Side-chain replacements in a minibinder against a PqqD family protein

The binder covers an exposed strand of its target, a PqqD family protein from Alphaproteobacteria, along with a largely nonpolar groove between helices on one side and a sheet face bordered by charged loops on the other.

Target sequence: MIRWRRHPEAQATELDGEAFLVRRDRDAILHLNPTATALWRALDEPTSRDELVDVFALAYPEEPADRLTGDLDRALAALVADGMVTTDDE

Starting 93-residue minibinder: SNGIKVNRLKIDEEKLKEAAKGSEEAVLEELFKVQKSLADQLREIGGGNISKDKLRKYLNAIMKWLVEVYFPDFDQEAIVKKLKKQAEKLVNQ

Backbone model:
């Protein structure tokens, strides 16, 4: 089972429902809109894709399921690409 | 306006490292350029509609972090104070 987790060196500053993410050892600074900030909050512990889909489906019941999962996958990929999130296979 | 949006902000880390070899004035010159670039990028992400208060808060938080990471041996409080003055100019443009 693949789990997504915050990188231990990633630091977040939340401002007005949004956030920015940084790491001291990287030159990347990521801005997260409110829904992306909710994703970051949901990763307070290692979490599977199915669990994240379930959390977001409950939080955003009016979003079509295929759009929600597509957005989630793209956001997770962006967080991984800049080293703010990693994956474990347990 | 919807969706799960993650946007990368760009900085020139090598110019920051090179400025750190110089005087406080060289450091401030580079930091002012970075701050203006970040203001432009943050406005672009917000579609030109980012509030002045949000822009100020983000600039002050990001620039403070950059000073801590890249300029630990400088007078950080003096530098941050000058960056806050420029942030006021940038947010009112």
């Amino acid at each position: 089972m693949i789990r997504w987790r915050r990188h231990p060196e990633a630091q977040a500053t939340e401002l007005d429902g949004e956030a920015f993410l940084v790491r001291r050892d990287r030159d990347a600074i990521l801005h997260l809109n409110p829904t992306a900030t909710a994703l970051w909050r949901a990763l307070d512990e290692p979490t599977s894709r199915d669990e994240l889909v379930d959390v977001f489906a409950l939080a955003y019941p009016e979003e079509p399921a295929d759009r929600l999962t597509g957005d989630l996958d793209r956001a997770l990929a962006a967080l991984v690409a800049d080293g703010m999130v990693t994956t474990d296979d347990e | 306006s919807n969706g799960i949006k993650v946007n990368r902000l760009k900085i020139d880390e090598e110019k920051l490292k090179e400025a750190a070899k110089g005087s406080e004035e060289a450091v401030l010159e580079e930091l002012f350029k970075v701050q203006k670039s970040l203001a432009d990028q943050l406005r672009e992400i917000g579609g030109g509609n980012i509030s002045k208060d949000k822009l100020r808060k983000y600039l002050n938080a990001i620039m403070k972090w950059l000073v801590e990471v890249y300029f630990p041996d400088f007078d950080q409080e003096a530098i941050v104070k000058k960056l806050k003055k420029q942030a006021e100019k940038l947010v009112n443009q």

Binder residues 5 to 9 pair backbone to backbone with the target segment from I29 to N33, while the binder's third helix lies across target L15, F20 and V22. Every structure here, and every gain, loss or lack of change, is computed rather than measured. Each step alters the template, meaning the best design so far, and replacements carry forward only when they improve on it.

Step 1 makes the replacement I4M in the binder's opening loop, where isoleucine sits in the groove formed by target T35, A36, F56, D71, L72 and A75. The result is a comparable predicted binder. Methionine keeps these contacts and reaches target L39, suggesting that either nonpolar chain fills the groove adequately.

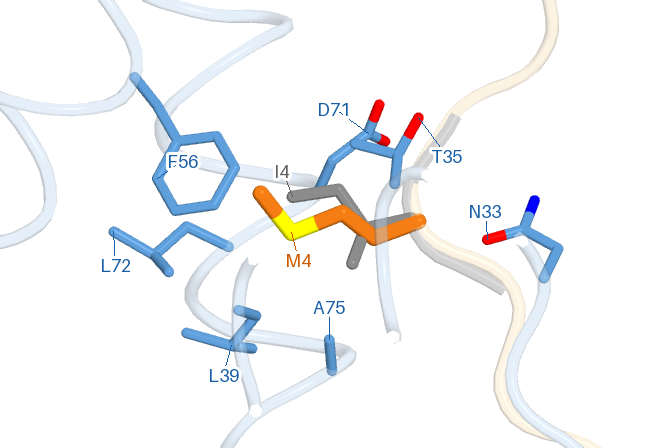
I4M is shown near target L39, F56 and L72, with the old side chain gray, the new one orange and target residues blue. Only one of the repeated predictions is pictured each time, with dashes for its possible hydrogen bonds; the text goes by what most predictions agree on, which may be fewer bonds.

Step 2 combines R8I and L9P in the binder's strand. R8 forms salt bridges with target D27 and D82, and L9 pairs with the backbone of target I29. This is a much poorer predicted binder. The pose changes, with I8 against target D27 and I29 and P9 lacking a stable contact. Proline has no amide hydrogen, so disrupted strand pairing probably compounds the lost charge.

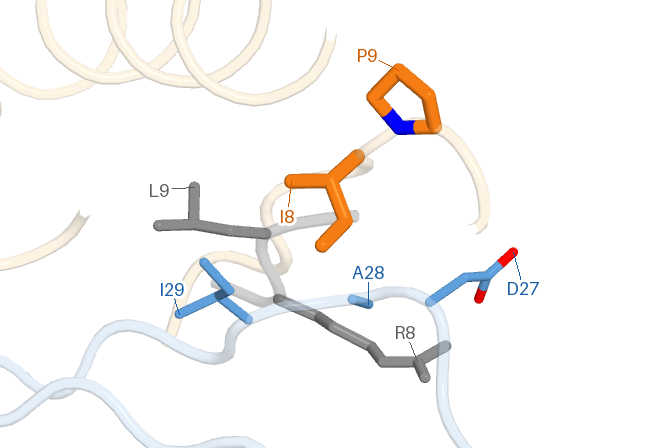
R8I and L9P are shown by target D27, A28 and I29, with the old binder laid onto the new pose.

Step 3 pairs I4N, in the groove, with L9F, beside target I29. The predicted binder is much poorer. N4 hydrogen-bonds to target T35 and A36 but leaves F56 and L72, while F9 keeps the strand pairing and adds target L30 and H31. An underfilled groove may explain part of the loss.

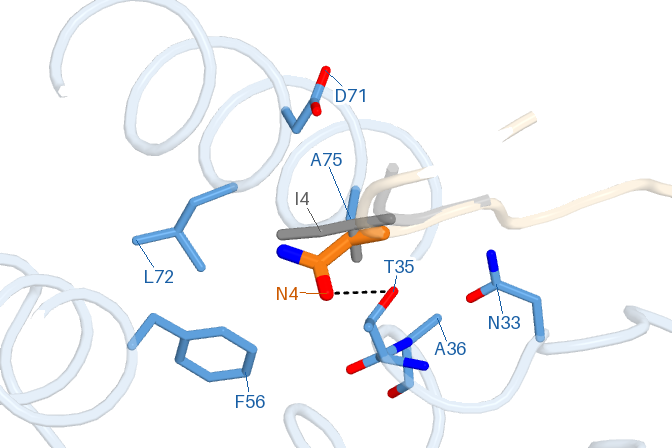
I4N is shown with target T35, A36, F56 and L72.

Step 4 introduces G3A, at a loop residue whose backbone hydrogen-bonds to target N33. Predicted binding is essentially unchanged. The bond persists, as it needs no side chain, and new contacts from binder N2 to target Y60, E62 and E63 bring no evident benefit.

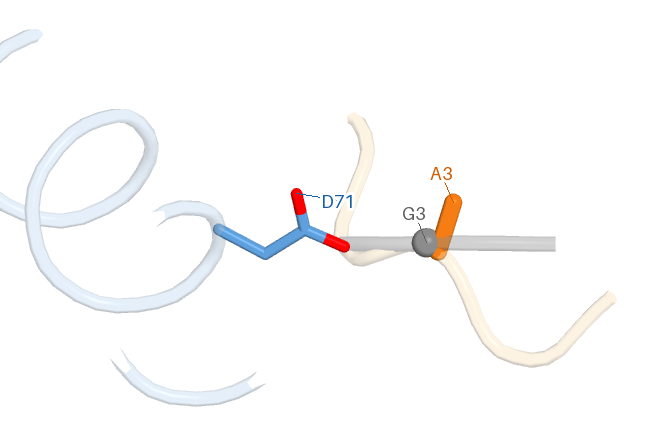
G3A is shown with target D71.

In step 5, R8Q replaces the arginine bridging target D27 and D82, and I45S replaces a second-helix residue resting on target H31. Together they give a much poorer predicted binder. Q8 hydrogen-bonds to D82 but cannot form salt bridges, and S45 has no lasting contact. Either loss could contribute.

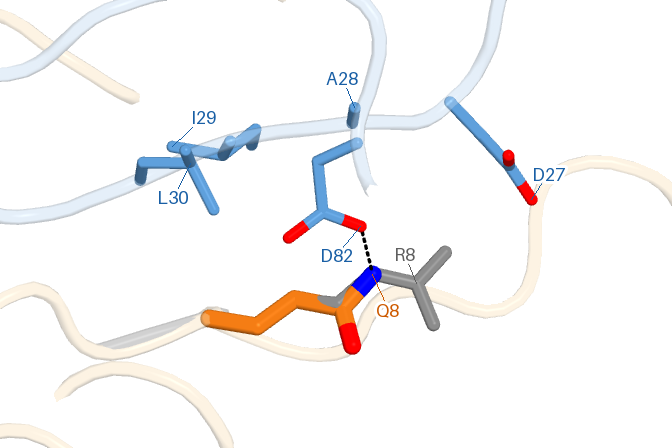
R8Q is shown with target D27, L30 and D82.

Step 6 applies I4N alone to the isoleucine in the groove, and yields a poorer predicted binder. Asparagine again bonds to target T35 and gives up F56, D71 and L72. A polar contact at the rim apparently cannot make up for packing deeper inside.

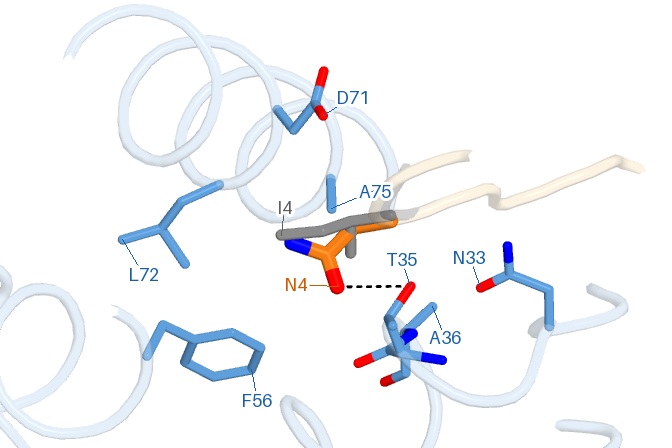
I4N is shown among target T35, F56, L72 and A75.

Step 7 joins I4P in the groove to V6M, at a strand residue touching target L30, L32, A75, A78 and L79. The variant is a poorer predicted binder. P4 falls short of target F56 and L72, and M6 trades A78 for A36. Shallower filling is a plausible cause, although the replacements are not separated.

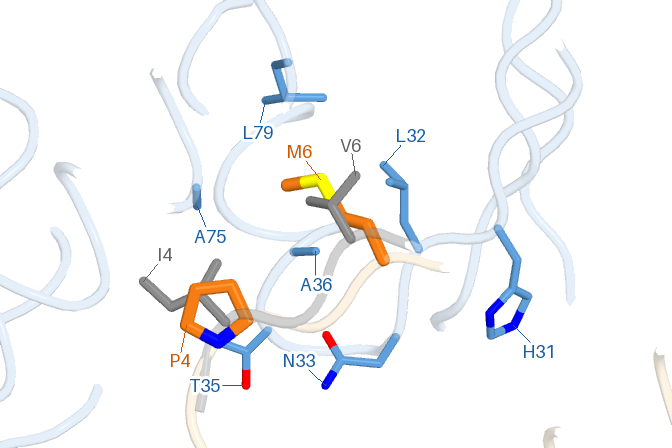
I4P and V6M are shown with target L32, A36, A75 and L79.

Step 8 places I4Y in the groove and R8W at the bridge to target D27 and D82. A much poorer predicted binder results. No reliable pose emerges, so contacts cannot explain the outcome.

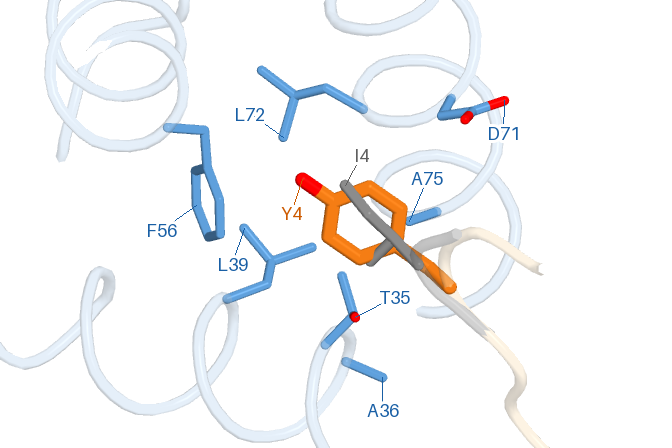
I4Y is shown with target L39, F56 and L72.

Step 9 makes R8I alone, where arginine lies over target A28 and L30 between the aspartates. This is a poorer predicted binder. I8 touches only target D82, and binder V6 loses target A75. The site appears to favor arginine's reach and positive charge.

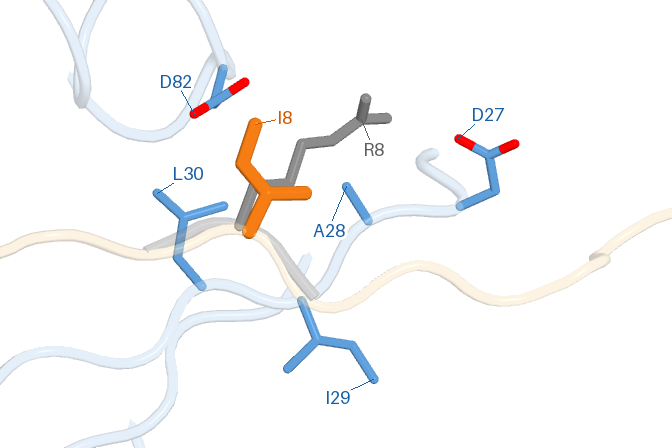
R8I is shown with target D27, A28, L30 and D82.

Step 10 combines E13S in the first helix with Y70F in the third. E13 lies close to the like-charged target D27, and Y70 only grazes target R26 and D27. The design is a better predicted binder and becomes the template. S13 hydrogen-bonds to D27, F70 rests on target R24, binder I11 pairs with the D27 backbone, and binder N7 gains a bond to target H31. Some contacts lapse, including the salt bridge from binder K54 to target E18. Relief of charge repulsion may let the binder settle closer to this loop, but neither replacement can be credited alone.

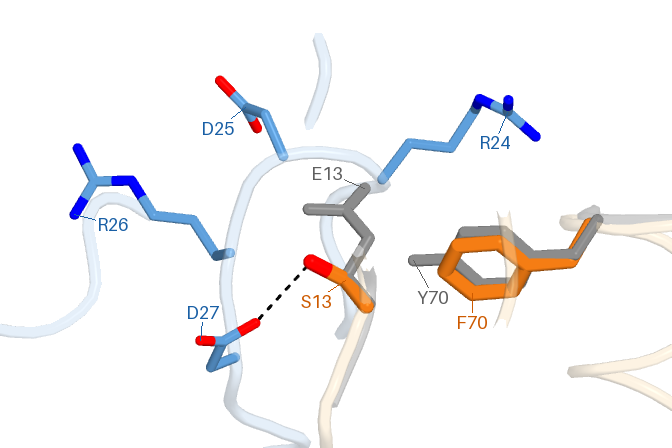
E13S and Y70F are shown by target R24 to D27, with the old binder laid onto the new pose.

Step 11 makes K54R in the third helix, where lysine now only brushes target E18. The predicted binder is neither better nor poorer. Arginine restores the salt bridge, which may be too exposed to water to add much.

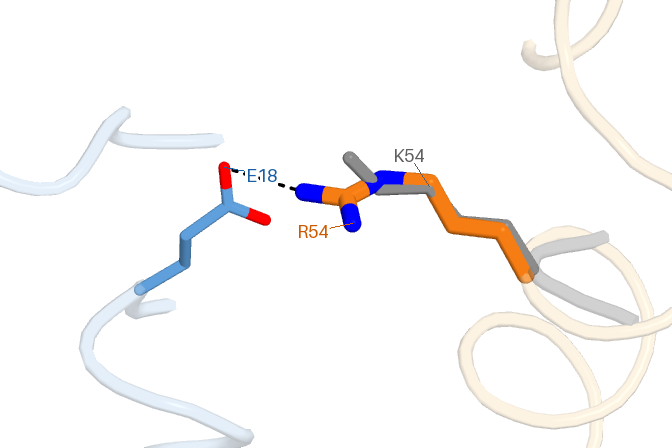
K54R is shown with target E18.

Step 12 changes the same lysine near target E18 with K54S, giving a poorer predicted binder. Serine bonds to target D16, but contacts elsewhere disappear, including the added bond from binder N7 to target H31. Since lysine and arginine perform alike, a long, positive side chain may suit this acidic patch.

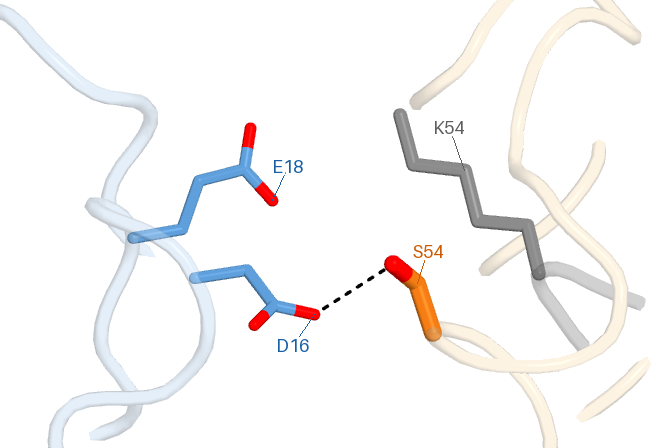
K54S is shown with target D16 and E18.

Step 13 brings I4H to the groove and F70W to the contact with target R24. The outcome is a similar predicted binder. H4 retains target F56 and L72 and adds L39, while W70 adds target V22. Histidine reaches deeper than asparagine did, which may be why its polarity is tolerated, though the two replacements could offset each other.

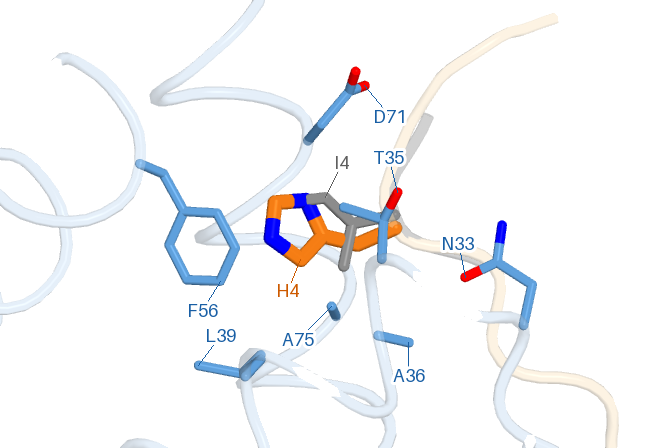
I4H is shown with target L39, F56 and A75.

Step 14 alters the strand with R8L and L9I. In this template R8 bridges to target D82, and L9 lies on target I29. The pair makes a poorer predicted binder. L8 keeps target A28 and L30 but loses D82, whereas I9 preserves the pairing and adds target F20. The missing salt bridge is the likelier cause, in line with step 9.

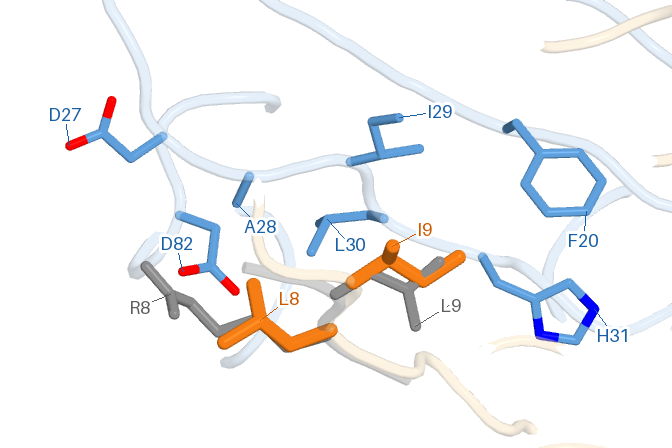
R8L and L9I are shown with target F20, I29, L30 and D82.

Step 15 introduces W65L in the third helix, where tryptophan spreads over target Q11, A12, T13, F20, L21 and V22. This better predicted binder is the new template. Leucine keeps Q11, T13, F20 and V22, and binder Y58 now packs against target E18. The smaller side chain may let the helix sit more comfortably on the sheet.

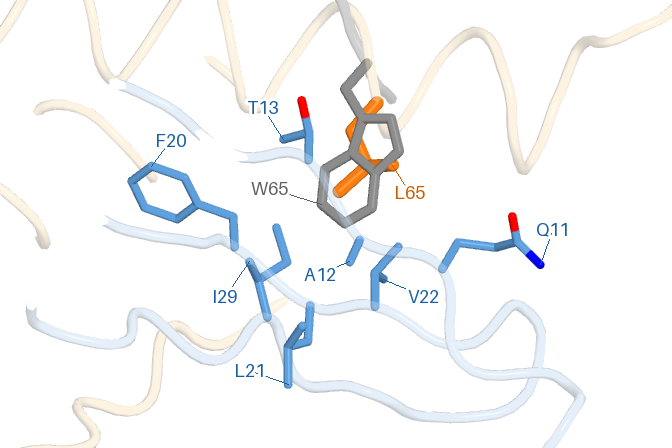
W65L is shown over target Q11, T13, F20 and V22.

Step 16 combines K17I and K57R. K17, in the first helix, touches target R24 and bridges to D25, while K57, in the third, touches target L15 and bridges to D16. Predicted binding stays about level. I17 scarcely reaches R24, and R57 keeps only the salt bridge, so the lost contacts seem to matter little.

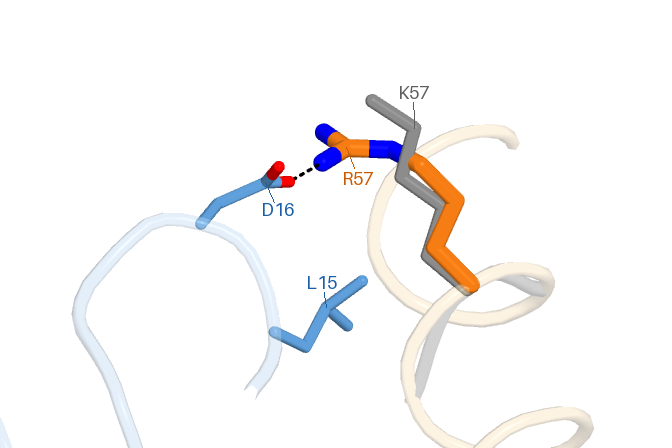
K57R is shown with target L15 and D16.

Step 17 makes L66R at a third-helix leucine packed against target I29. It is a much poorer predicted binder. R66 finds no stable partner on the target, and binder K17 loses target R24 and D25. A charge in this nonpolar spot probably disturbs the surrounding packing.

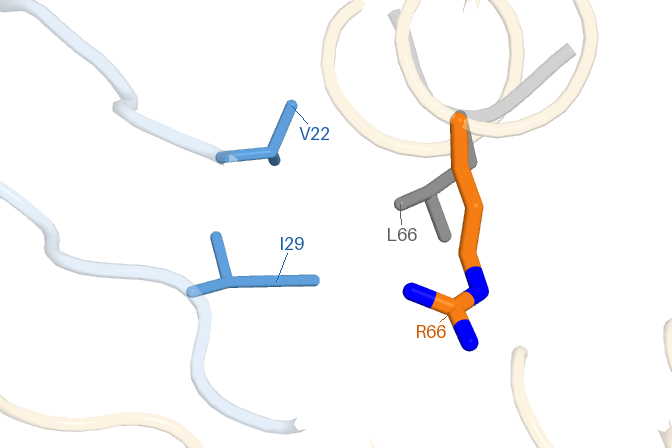
L66R is shown with target V22 and I29.

Step 18 pairs D12K, at a loop aspartate near the like-charged target D27, with L65Y, over target Q11, T13, F20 and V22. The result is a poorer predicted binder. K12 hardly meets D27, and Y65 hydrogen-bonds to target Q11 and A12 but leaves F20. Binder Y58 also loses its packing on target E18. A bulky ring may again seat the helix less well, although D12K could contribute.

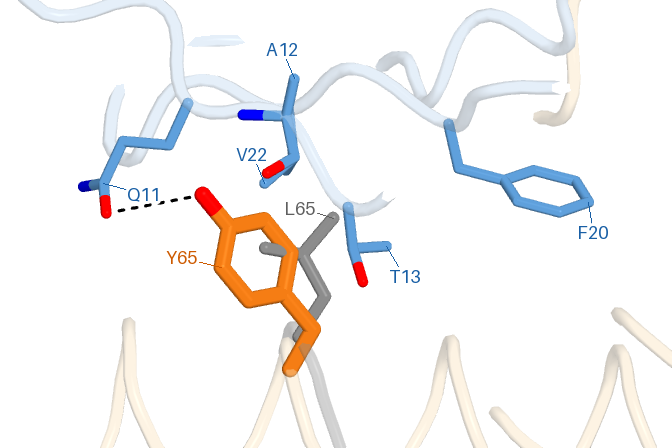
L65Y is shown with target Q11, A12, F20 and V22.

Step 19 makes K5H and I11V in the loops flanking the strand. K5 pairs with the backbone of target N33, and I11 pairs with target D27 while touching A28 and I29. The variant is an equivalent predicted binder. Both new residues keep these contacts, probably because the backbone does much of the work.

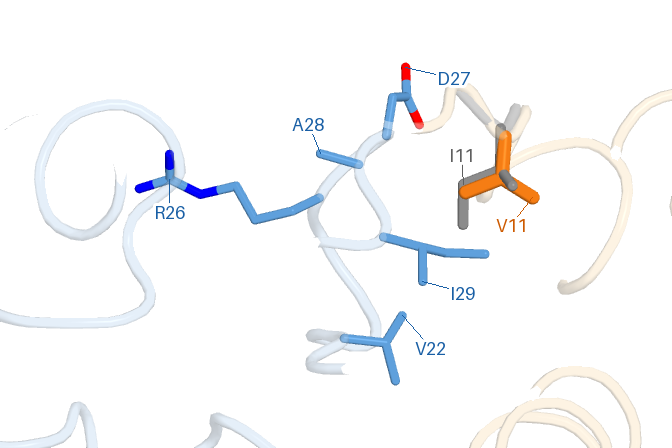
I11V is shown with target D27, A28 and I29.

The best design overall is the template from step 15, which carries E13S, W65L and Y70F. It is a much better predicted binder than the start, and its interface is modelled with confidence.

Final sequence: SNGIKVNRLKIDSEKLKEAAKGSEEAVLEELFKVQKSLADQLREIGGGNISKDKLRKYLNAIMKLLVEVFFPDFDQEAIVKKLKKQAEKLVNQ

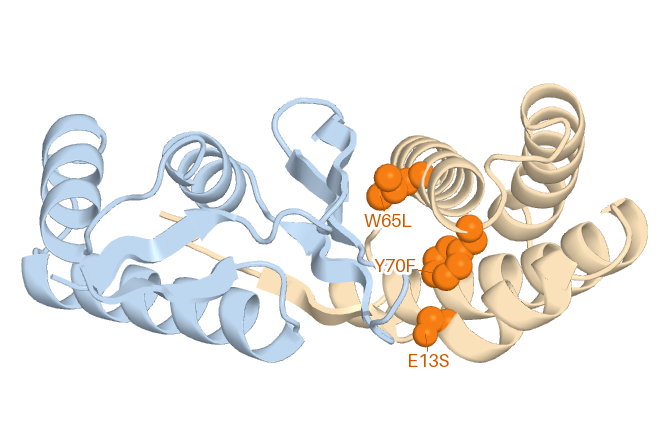
The final complex is shown with the target pale blue, the binder pale orange and the side chains from E13S, W65L and Y70F as orange spheres.

The predictions favor a binder whose residues 5 to 11 pair with the target backbone from D27 to N33, anchored by side chains nearby. Binder position 4 needs enough reach to meet target F56 and L72, as isoleucine and methionine have, with nonpolar V6 beside it. Position 8 favors arginine facing target D82, position 65 favors leucine over a large aromatic ring, and position 66 favors leucine against target I29. Serine at 13 and phenylalanine at 70 are favored as a pair beside the target's R24 to D27 loop, as is lysine or arginine at 54 near target E18. The predictions argue against a short polar residue at 4 or 54, an uncharged residue at 8 and arginine at 66, and, less directly, against proline at 4 or 9 and an acidic residue at 13.